# Fitting a nanobody to the sheet of acylphosphatase

The nanobody in this run covered a face of bacterial acylphosphatase built mostly from β-strands. Tryptophan, histidine and leucine side chains offered surface to rest against, charged residues lay around them, and a neighboring loop presented a pair of aspartates.

Target sequence: MSKVCIIAWVHGRVQGVGFRYTTQHEAQRLGLTGYARNLDDGSVEVVACGESEQVDKLMKWLKDGGPRSARVDRVLSEPHRPGEELTGFRIRY

Starting nanobody: QVQLQESGGGLVQPGGSLRLSCAASGFTSSFYSMSWVRQAPGEGREWVSSILSDDGSTYYADSVKGRFTIARDNVKNTLYLLMDSLKSDDTAVYYCARFEYGSRGASWGQGTQVTVSS

A model of the two together, with the target as the first chain:
Amino acid sequence: MSKVCIIAWVHGRVQGVGFRYTTQHEAQRLGLTGYARNLDDGSVEVVACGESEQVDKLMKWLKDGGPRSARVDRVLSEPHRPGEELTGFRIRY
Amino acid sequence: QVQLQESGGGLVQPGGSLRLSCAASGFTSSFYSMSWVRQAPGEGREWVSSILSDDGSTYYADSVKGRFTIARDNVKNTLYLLMDSLKSDDTAVYYCARFEYGSRGASWGQGTQVTVSS
């Protein structure tokens, strides 16, 4: 089992609706490290690292709409190599 | 090097309309968004609208949805914001921005002032 990281940009009604905190909870349940951060373009940046199967589950959860309080219109993603050690799954500002 | 230059701001009465333009130059990565972000005096920056480079999908803040339209002319490499039904709350400096996702880089223009006053 190889460890992978992804970076994703989630577009839609995703800021100011508790999206980052719910994503944190789901990522923690899946044993993933990384972060969720609001960007100035209205998207939420999500970095997730862990077992490839668990990362895939988080990505599917985001694409399926994430929490009920949000509306996810599109998820854009690519492989990621973090420039820093990621411990836990945090909300970044 | 991406360079962004906004124009089209001005003074307008409530209910009026303006079209902002943002001329872009320089080479970019294949995946980015173009955005309008505004800042009123003494306030933080407020995201207004975005358009994605790959498929042209558009997104709007709730505060402007139905009144503002973002558009891009790929031939002229120019981003537009068509603003209708303007309110005093829309008074701000409007910035054009390009967000390059892979590098986490952002390029910003210098801004254009929009003032909505009776």

All structures and binding changes here were computed, not measured. Residues are numbered sequentially along each chain, not by an antibody scheme. Each step made swaps in the parent, the best nanobody up to that point.

## Step 1: CDR3

The prediction for Phe99→Ala + Glu100→Asp put its effect on binding as unfavorable. The parent's Phe99 lay against the target's loop aspartates, Asp40 and Asp41, while its Glu100 had no steady partner. Removing the ring may have left a gap, but the variant could not be placed confidently on the target.

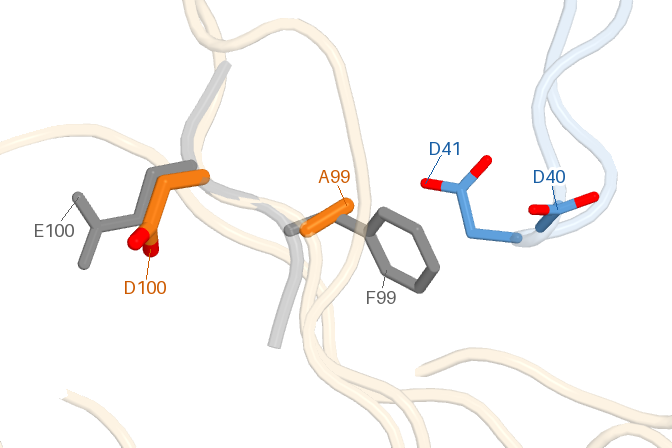
Phe99→Ala + Glu100→Asp near target Asp40 and Asp41, with old side chains gray, new ones orange and target residues blue. Here and below, any dashes link polar atoms that lie close in one sampled model; the description keeps to bonds found in a majority of the models.

## Step 2: CDR1 and CDR2

With Phe31→Met + Ser50→Tyr swapped in, the nanobody ended up a weaker predicted binder. Its Phe31 had no consistent contact, but Ser50 had hydrogen-bonded to the backbone of target Asp41. Tyrosine was perhaps too bulky there, though no reliable structure emerged to show it.

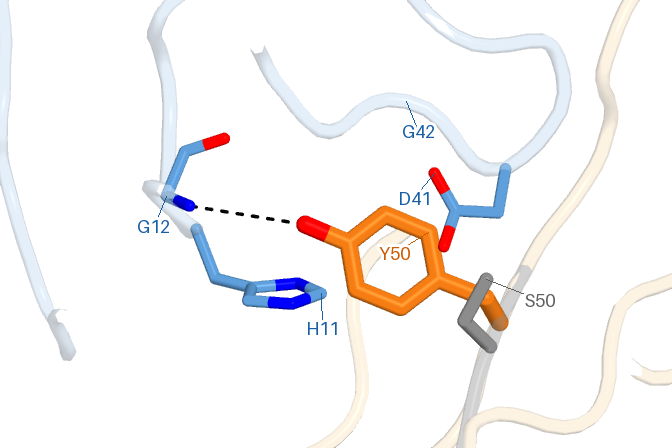
Ser50→Tyr beside target His11, Asp41 and Gly42.

## Step 3: CDR2 and CDR3

If tested, Ser50→Asn + Tyr101→Arg was expected to come out behind the parent. Besides altering the same serine, it removed a tyrosine that rested on target Trp9 and Leu76 and hydrogen-bonded to His11 and Asp41. Flexible arginine probably could not do both jobs, although its placement was uncertain.

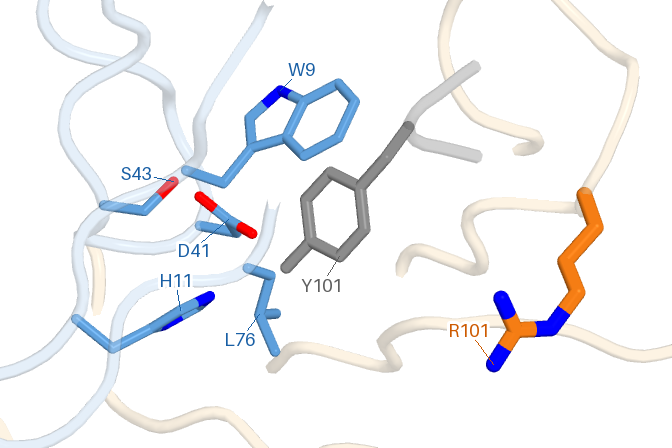
Tyr101→Arg overlaid on the parent's pose, near target Trp9, His11, Asp41 and Leu76.

## Step 4: CDR2 and CDR3

The modelled affinity conferred by Asp55→Glu + Arg104→Tyr trailed the parent's. Binder Asp55 had formed a salt bridge with target Arg74, and binder Arg104 another with target Glu45. Tyrosine would ease repulsion from target Arg37 but give up the Glu45 pairing, possibly a poor trade. The new contacts were unresolved.

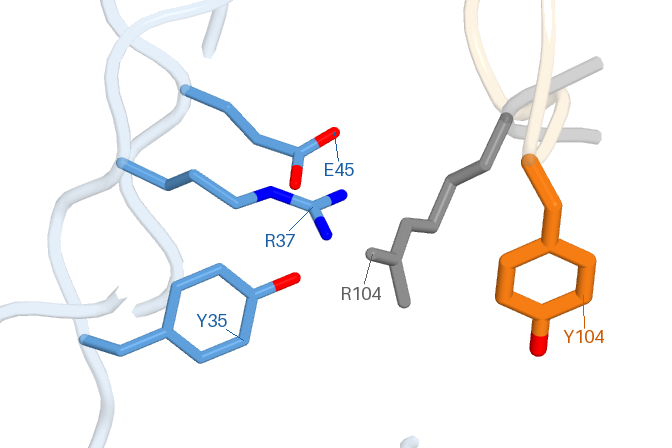
Arg104→Tyr among target Tyr35, Arg37 and Glu45.

## Step 5: All three CDRs

The change was Phe31→Tyr + Ser50→Arg + Arg104→Gly, and the predicted hold on the target was looser. No dependable complex emerged. Arginine might seem suited to an acidic loop, but it may have crowded the serine's space beside target Asp41, while glycine could not bridge to target Glu45. The starting design remained the parent.

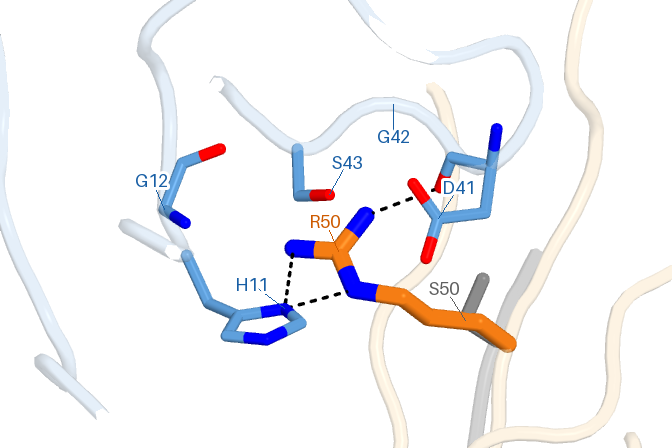
Ser50→Arg near target His11, Asp41 and Ser43.

## Step 6: CDR2 and CDR3

The computed effect of Tyr59→Phe + Phe99→His on binding was strongly favorable, and both swaps were carried forward. Without its hydroxyl, the binder's ring at 59 kept target His11 and Asp73 and exchanged Gly12 for Arg74. Binder His99 lay against target Asp40 and Asp41, as phenylalanine had, and binder Phe31 newly reached target Trp9.

A smaller, polar ring plausibly suited the aspartates better, but neither swap was tried alone, so the credit cannot be divided.

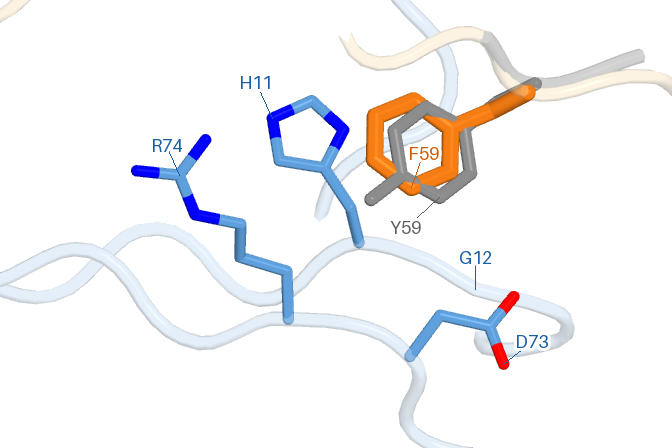
Tyr59→Phe with target His11, Gly12, Asp73 and Arg74.

## Step 7: CDR2 and CDR3

Swapping in Asp55→Tyr + His99→Ala left a far weaker predicted binder. It removed both a charge paired with target Arg74 and the ring against target Asp40 and Asp41. Either loss could have mattered, and the variant found no convincing position.

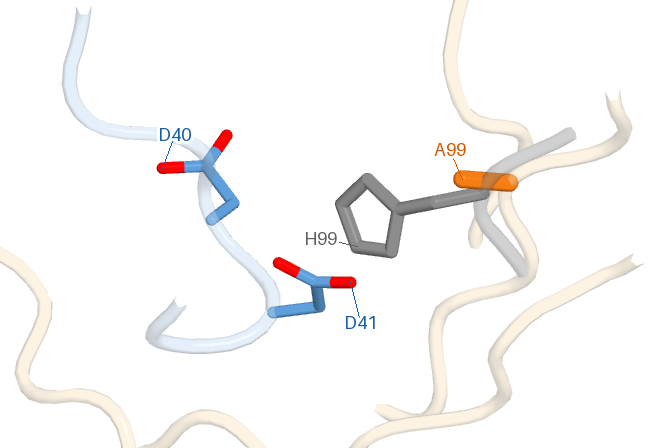
His99→Ala overlaid on the parent's pose, beside target Asp40 and Asp41.

## Step 8: All three CDRs

In a binding test, Phe31→Tyr + Phe59→Ser + Tyr101→Ile was expected to fall far behind the parent. Binder Phe31 and Tyr101 had shared target Trp9 and Leu76, while binder Phe59 covered target His11, Asp73 and Arg74. The new arrangement was unclear, but losing two rings probably sacrificed broad contact, and isoleucine's side chain cannot hydrogen-bond.

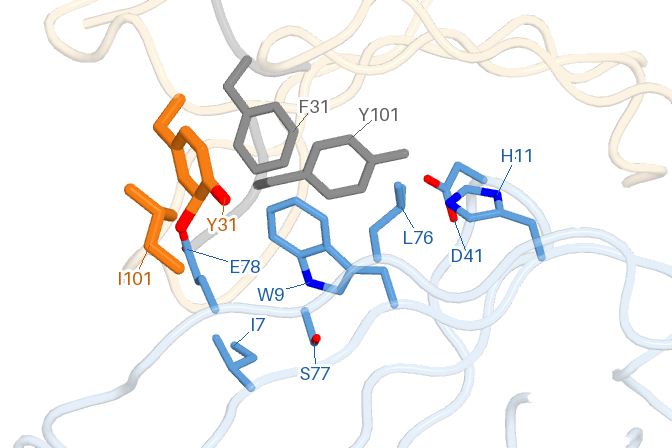
Tyr101→Ile + Phe31→Tyr near target Trp9, His11 and Leu76.

## Step 9: CDR1 and CDR3

The predicted affinity of Phe31→Met + Ser35→Asp + Tyr101→His fell far short of the parent's. Binder Ser35 had touched target Asp41, so aspartate there risked repulsion. Both rings over target Trp9 and Leu76 were also replaced. Without a trustworthy structure, these remained possible causes.

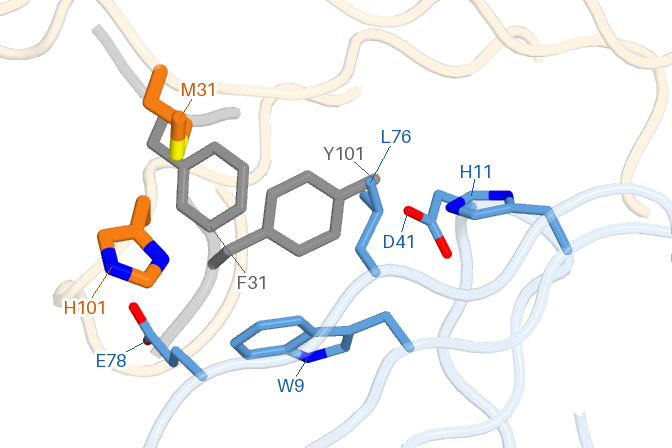
Tyr101→His + Phe31→Met overlaid on the parent's pose, near target Trp9, His11 and Leu76.

## Step 10: CDR2 and CDR3

The change was Leu52→Ile + Asp55→Glu + Gly102→Arg, and the modelled hold was tighter, making this the new parent. Binder Ile52 kept leucine's contacts with target His11 and Arg74 and added Leu76. Where glycine had only grazed target Trp9, binder Arg102 lay along target Glu78 and formed a salt bridge with it. Binder Arg104 also gained a hydrogen bond to target Tyr35.

Binder Glu55, however, lost aspartate's bridge to target Arg74. The additions apparently outweighed that loss, though no single swap was isolated.

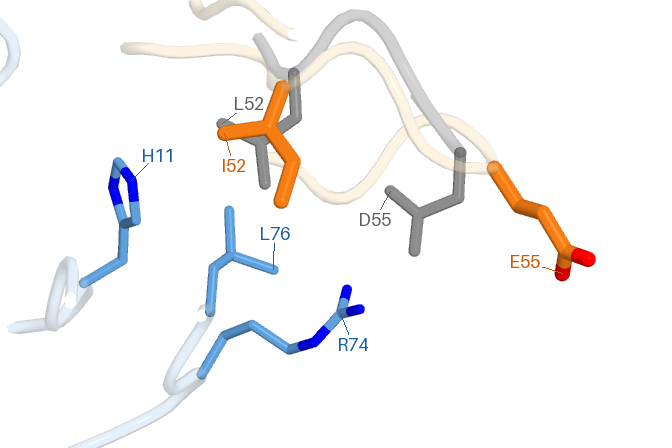
Leu52→Ile + Asp55→Glu near target His11, Arg74 and Leu76.

## Step 11: CDR2 and CDR3

The prediction for Ile52→Ala + Arg104→Ile rated its effect on binding as strongly unfavorable. Alanine was probably too short to span target His11, Arg74 and Leu76. The parent's Arg104 rested on target Ile7 and hydrogen-bonded to Tyr35, a bond isoleucine's side chain could not supply. The variant's own contacts were uncertain.

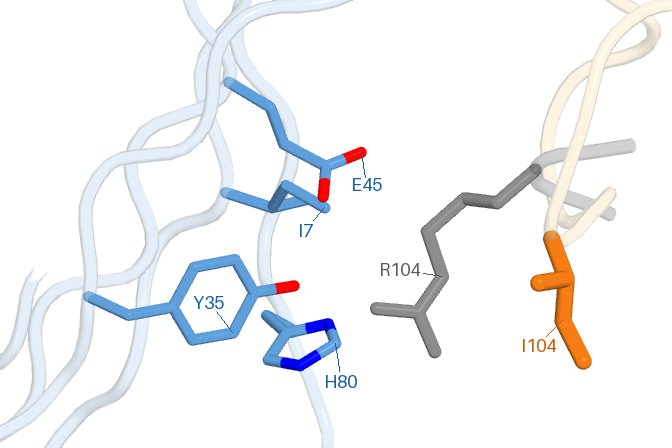
Arg104→Ile overlaid on the parent's pose, among target Ile7, Tyr35, Glu45 and His80.

## Step 12: CDR2 and CDR3

With Ser50→Arg + Ser57→Thr + His99→Asp, the nanobody ended up a much weaker computed binder, with no settled placement. In this parent, His99 rested on target Leu39, and Ser57 only brushed target Arg74. Crowding at binder position 50 and extra negative charge near the acidic loop were plausible causes.

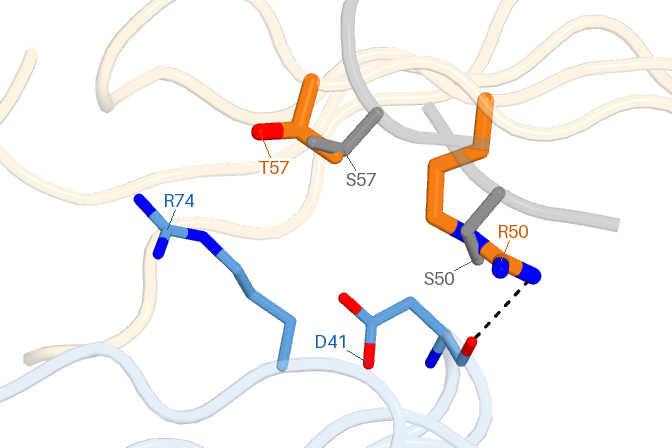
Ser50→Arg + Ser57→Thr with target Asp41 and Arg74.

## Step 13: CDR3

If tested, His99→Tyr + Arg104→Ile was predicted to finish far behind the parent. Tyrosine may have fitted less well than histidine beside target Leu39, but losing arginine's hydrogen bond to target Tyr35 could equally have been responsible. No reliable structure settled the question.

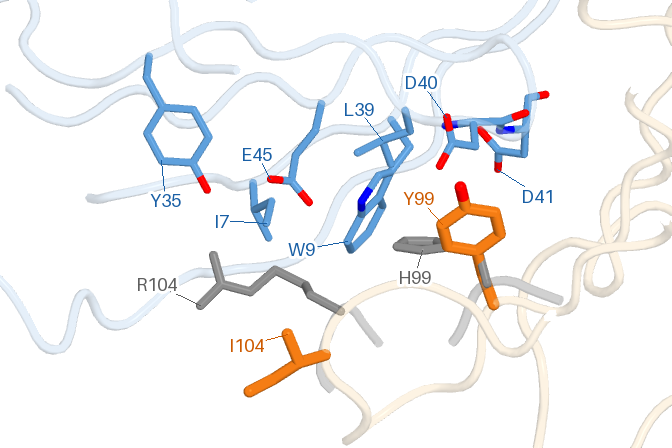
His99→Tyr + Arg104→Ile overlaid on the parent's pose, near target Ile7, Tyr35 and Leu39.

## Step 14: CDR2 and CDR3

The computed affinity conferred by Ile52→Asn + Arg104→Ala trailed the parent's by a wide margin, and the nanobody sat differently. Its Asn52 kept target Leu76 and hydrogen-bonded to the backbone of Ser77, but lost His11 and Arg74. Its Ala104 had no steady partner. The new hydrogen bond apparently could not repay those losses.

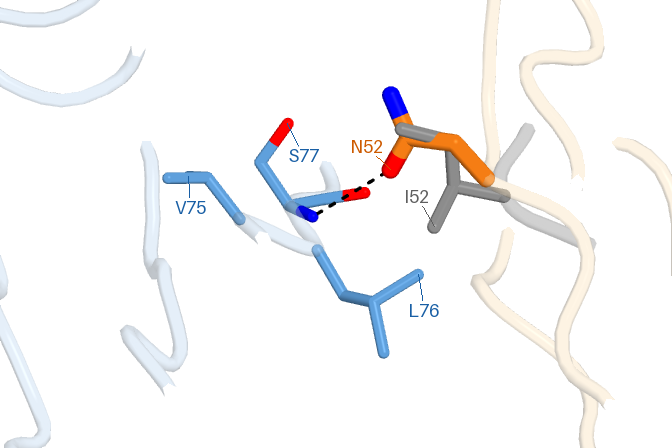
Ile52→Asn near target Val75, Leu76 and Ser77, with the parent overlaid on the new pose.

## Step 15: CDR2 and CDR3

The change was Phe59→Asn + Tyr101→Met, and the predicted hold was much looser. Both original rings had met target His11. Methionine is hydrophobic but lacks tyrosine's flat face and hydroxyl, suggesting that greasiness alone was insufficient, although the asparagine and an uncertain placement clouded that reading.

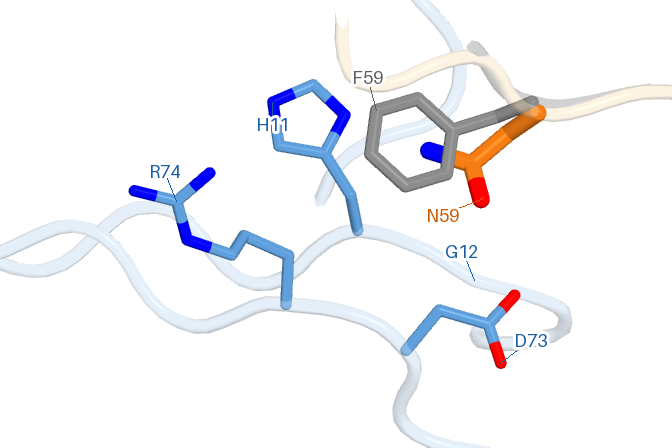
Phe59→Asn overlaid on the parent's pose, beside target His11, Asp73 and Arg74.

## Step 16: CDR2 and CDR3

The modelled effect of Asp54→Tyr + His99→Ala + Arg102→Gly on binding was strongly unfavorable. Binder Tyr54 gave up a salt bridge to target Arg74 and merely skimmed it and Leu76. Binder Ala99 lost target Leu39, and binder Gly102 and Phe31 both lost target Glu78.

The nanobody's Glu55 picked up the Arg74 bridge, but its Arg104 lost the bond to target Tyr35 and sat near the like-charged Arg37. The disruption seemed to spread beyond the swapped positions.

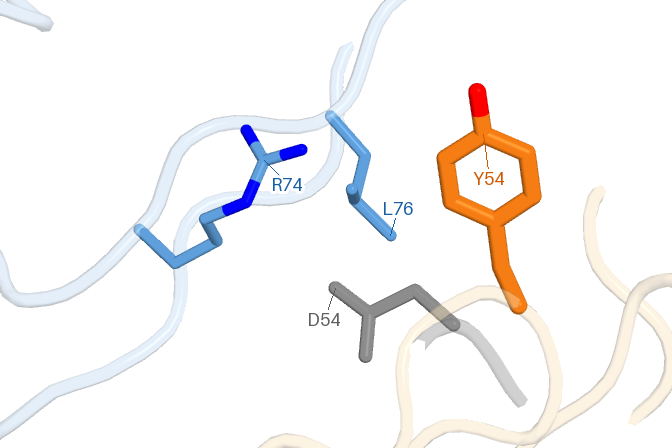
Asp54→Tyr beside target Arg74 and Leu76.

## Step 17: All three CDRs

Swapping in Ser33→Lys + Phe59→Asp + Tyr101→Val gave a far weaker predicted binder that could not be reliably positioned. Binder Ser33 had hydrogen-bonded to target Asp41, where lysine may have been too long. Aspartate risked repelling target Asp73, and valine offered less surface to target Trp9 and Leu76.

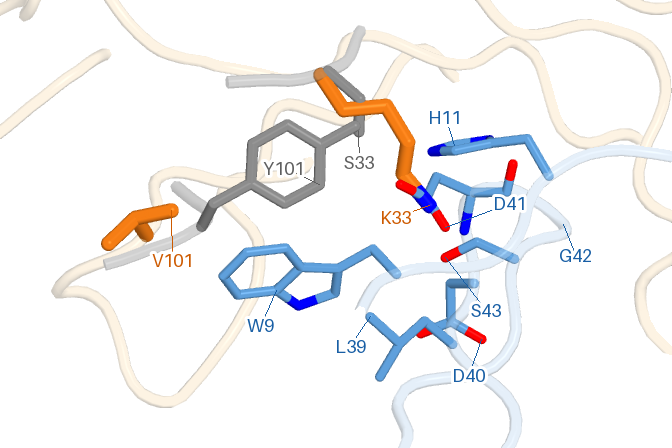
Tyr101→Val + Ser33→Lys overlaid on the parent's pose, near target Trp9, His11 and Asp41.

## What this target wants

The best design came from step 10 and carried Leu52→Ile + Asp55→Glu + Tyr59→Phe + Phe99→His + Gly102→Arg. Its predicted binding was far better than the starting nanobody's, with moderate confidence in the interface.

Final nanobody: QVQLQESGGGLVQPGGSLRLSCAASGFTSSFYSMSWVRQAPGEGREWVSSIISDEGSTFYADSVKGRFTIARDNVKNTLYLLMDSLKSDDTAVYYCARHEYRSRGASWGQGTQVTVSS

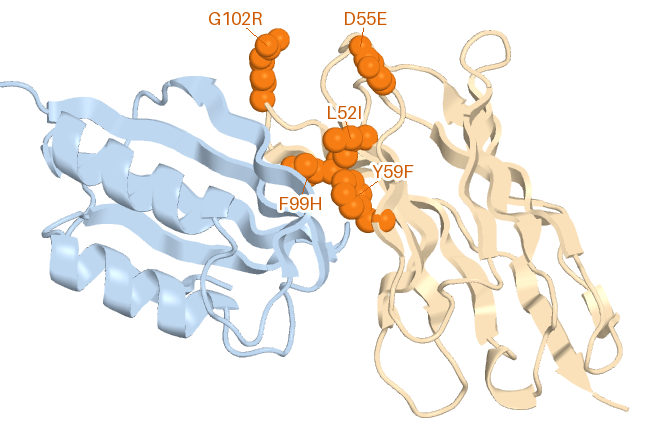
The final complex, with the target pale blue, the binder pale orange and side chains that differ from the start as orange spheres.

Because swaps always came in groups, preferences at single positions are inferences. On the sheet, the predictions favored rings and hydrophobic bulk: binder Phe31 and Tyr101 over target Trp9 and Leu76, and binder Ile52 and Phe59 around target His11 and Arg74, with the tyrosine also hydrogen-bonding to that histidine.

At the acidic loop, they favored small serines at binder positions 33, 35 and 50 against target Asp41, and histidine at 99 beside target Leu39. The nanobody's framework residues Arg45, Trp47 and Trp108 also held this loop but were never varied. Elsewhere, the favored design paired binder Asp54, Arg102 and Arg104 with target Arg74, Glu78 and Tyr35, respectively.

The predictions argued against enlarging those serines, adding acids beside the loop, stripping the rings from binder positions 59, 99 or 101, and replacing the binder's Arg104.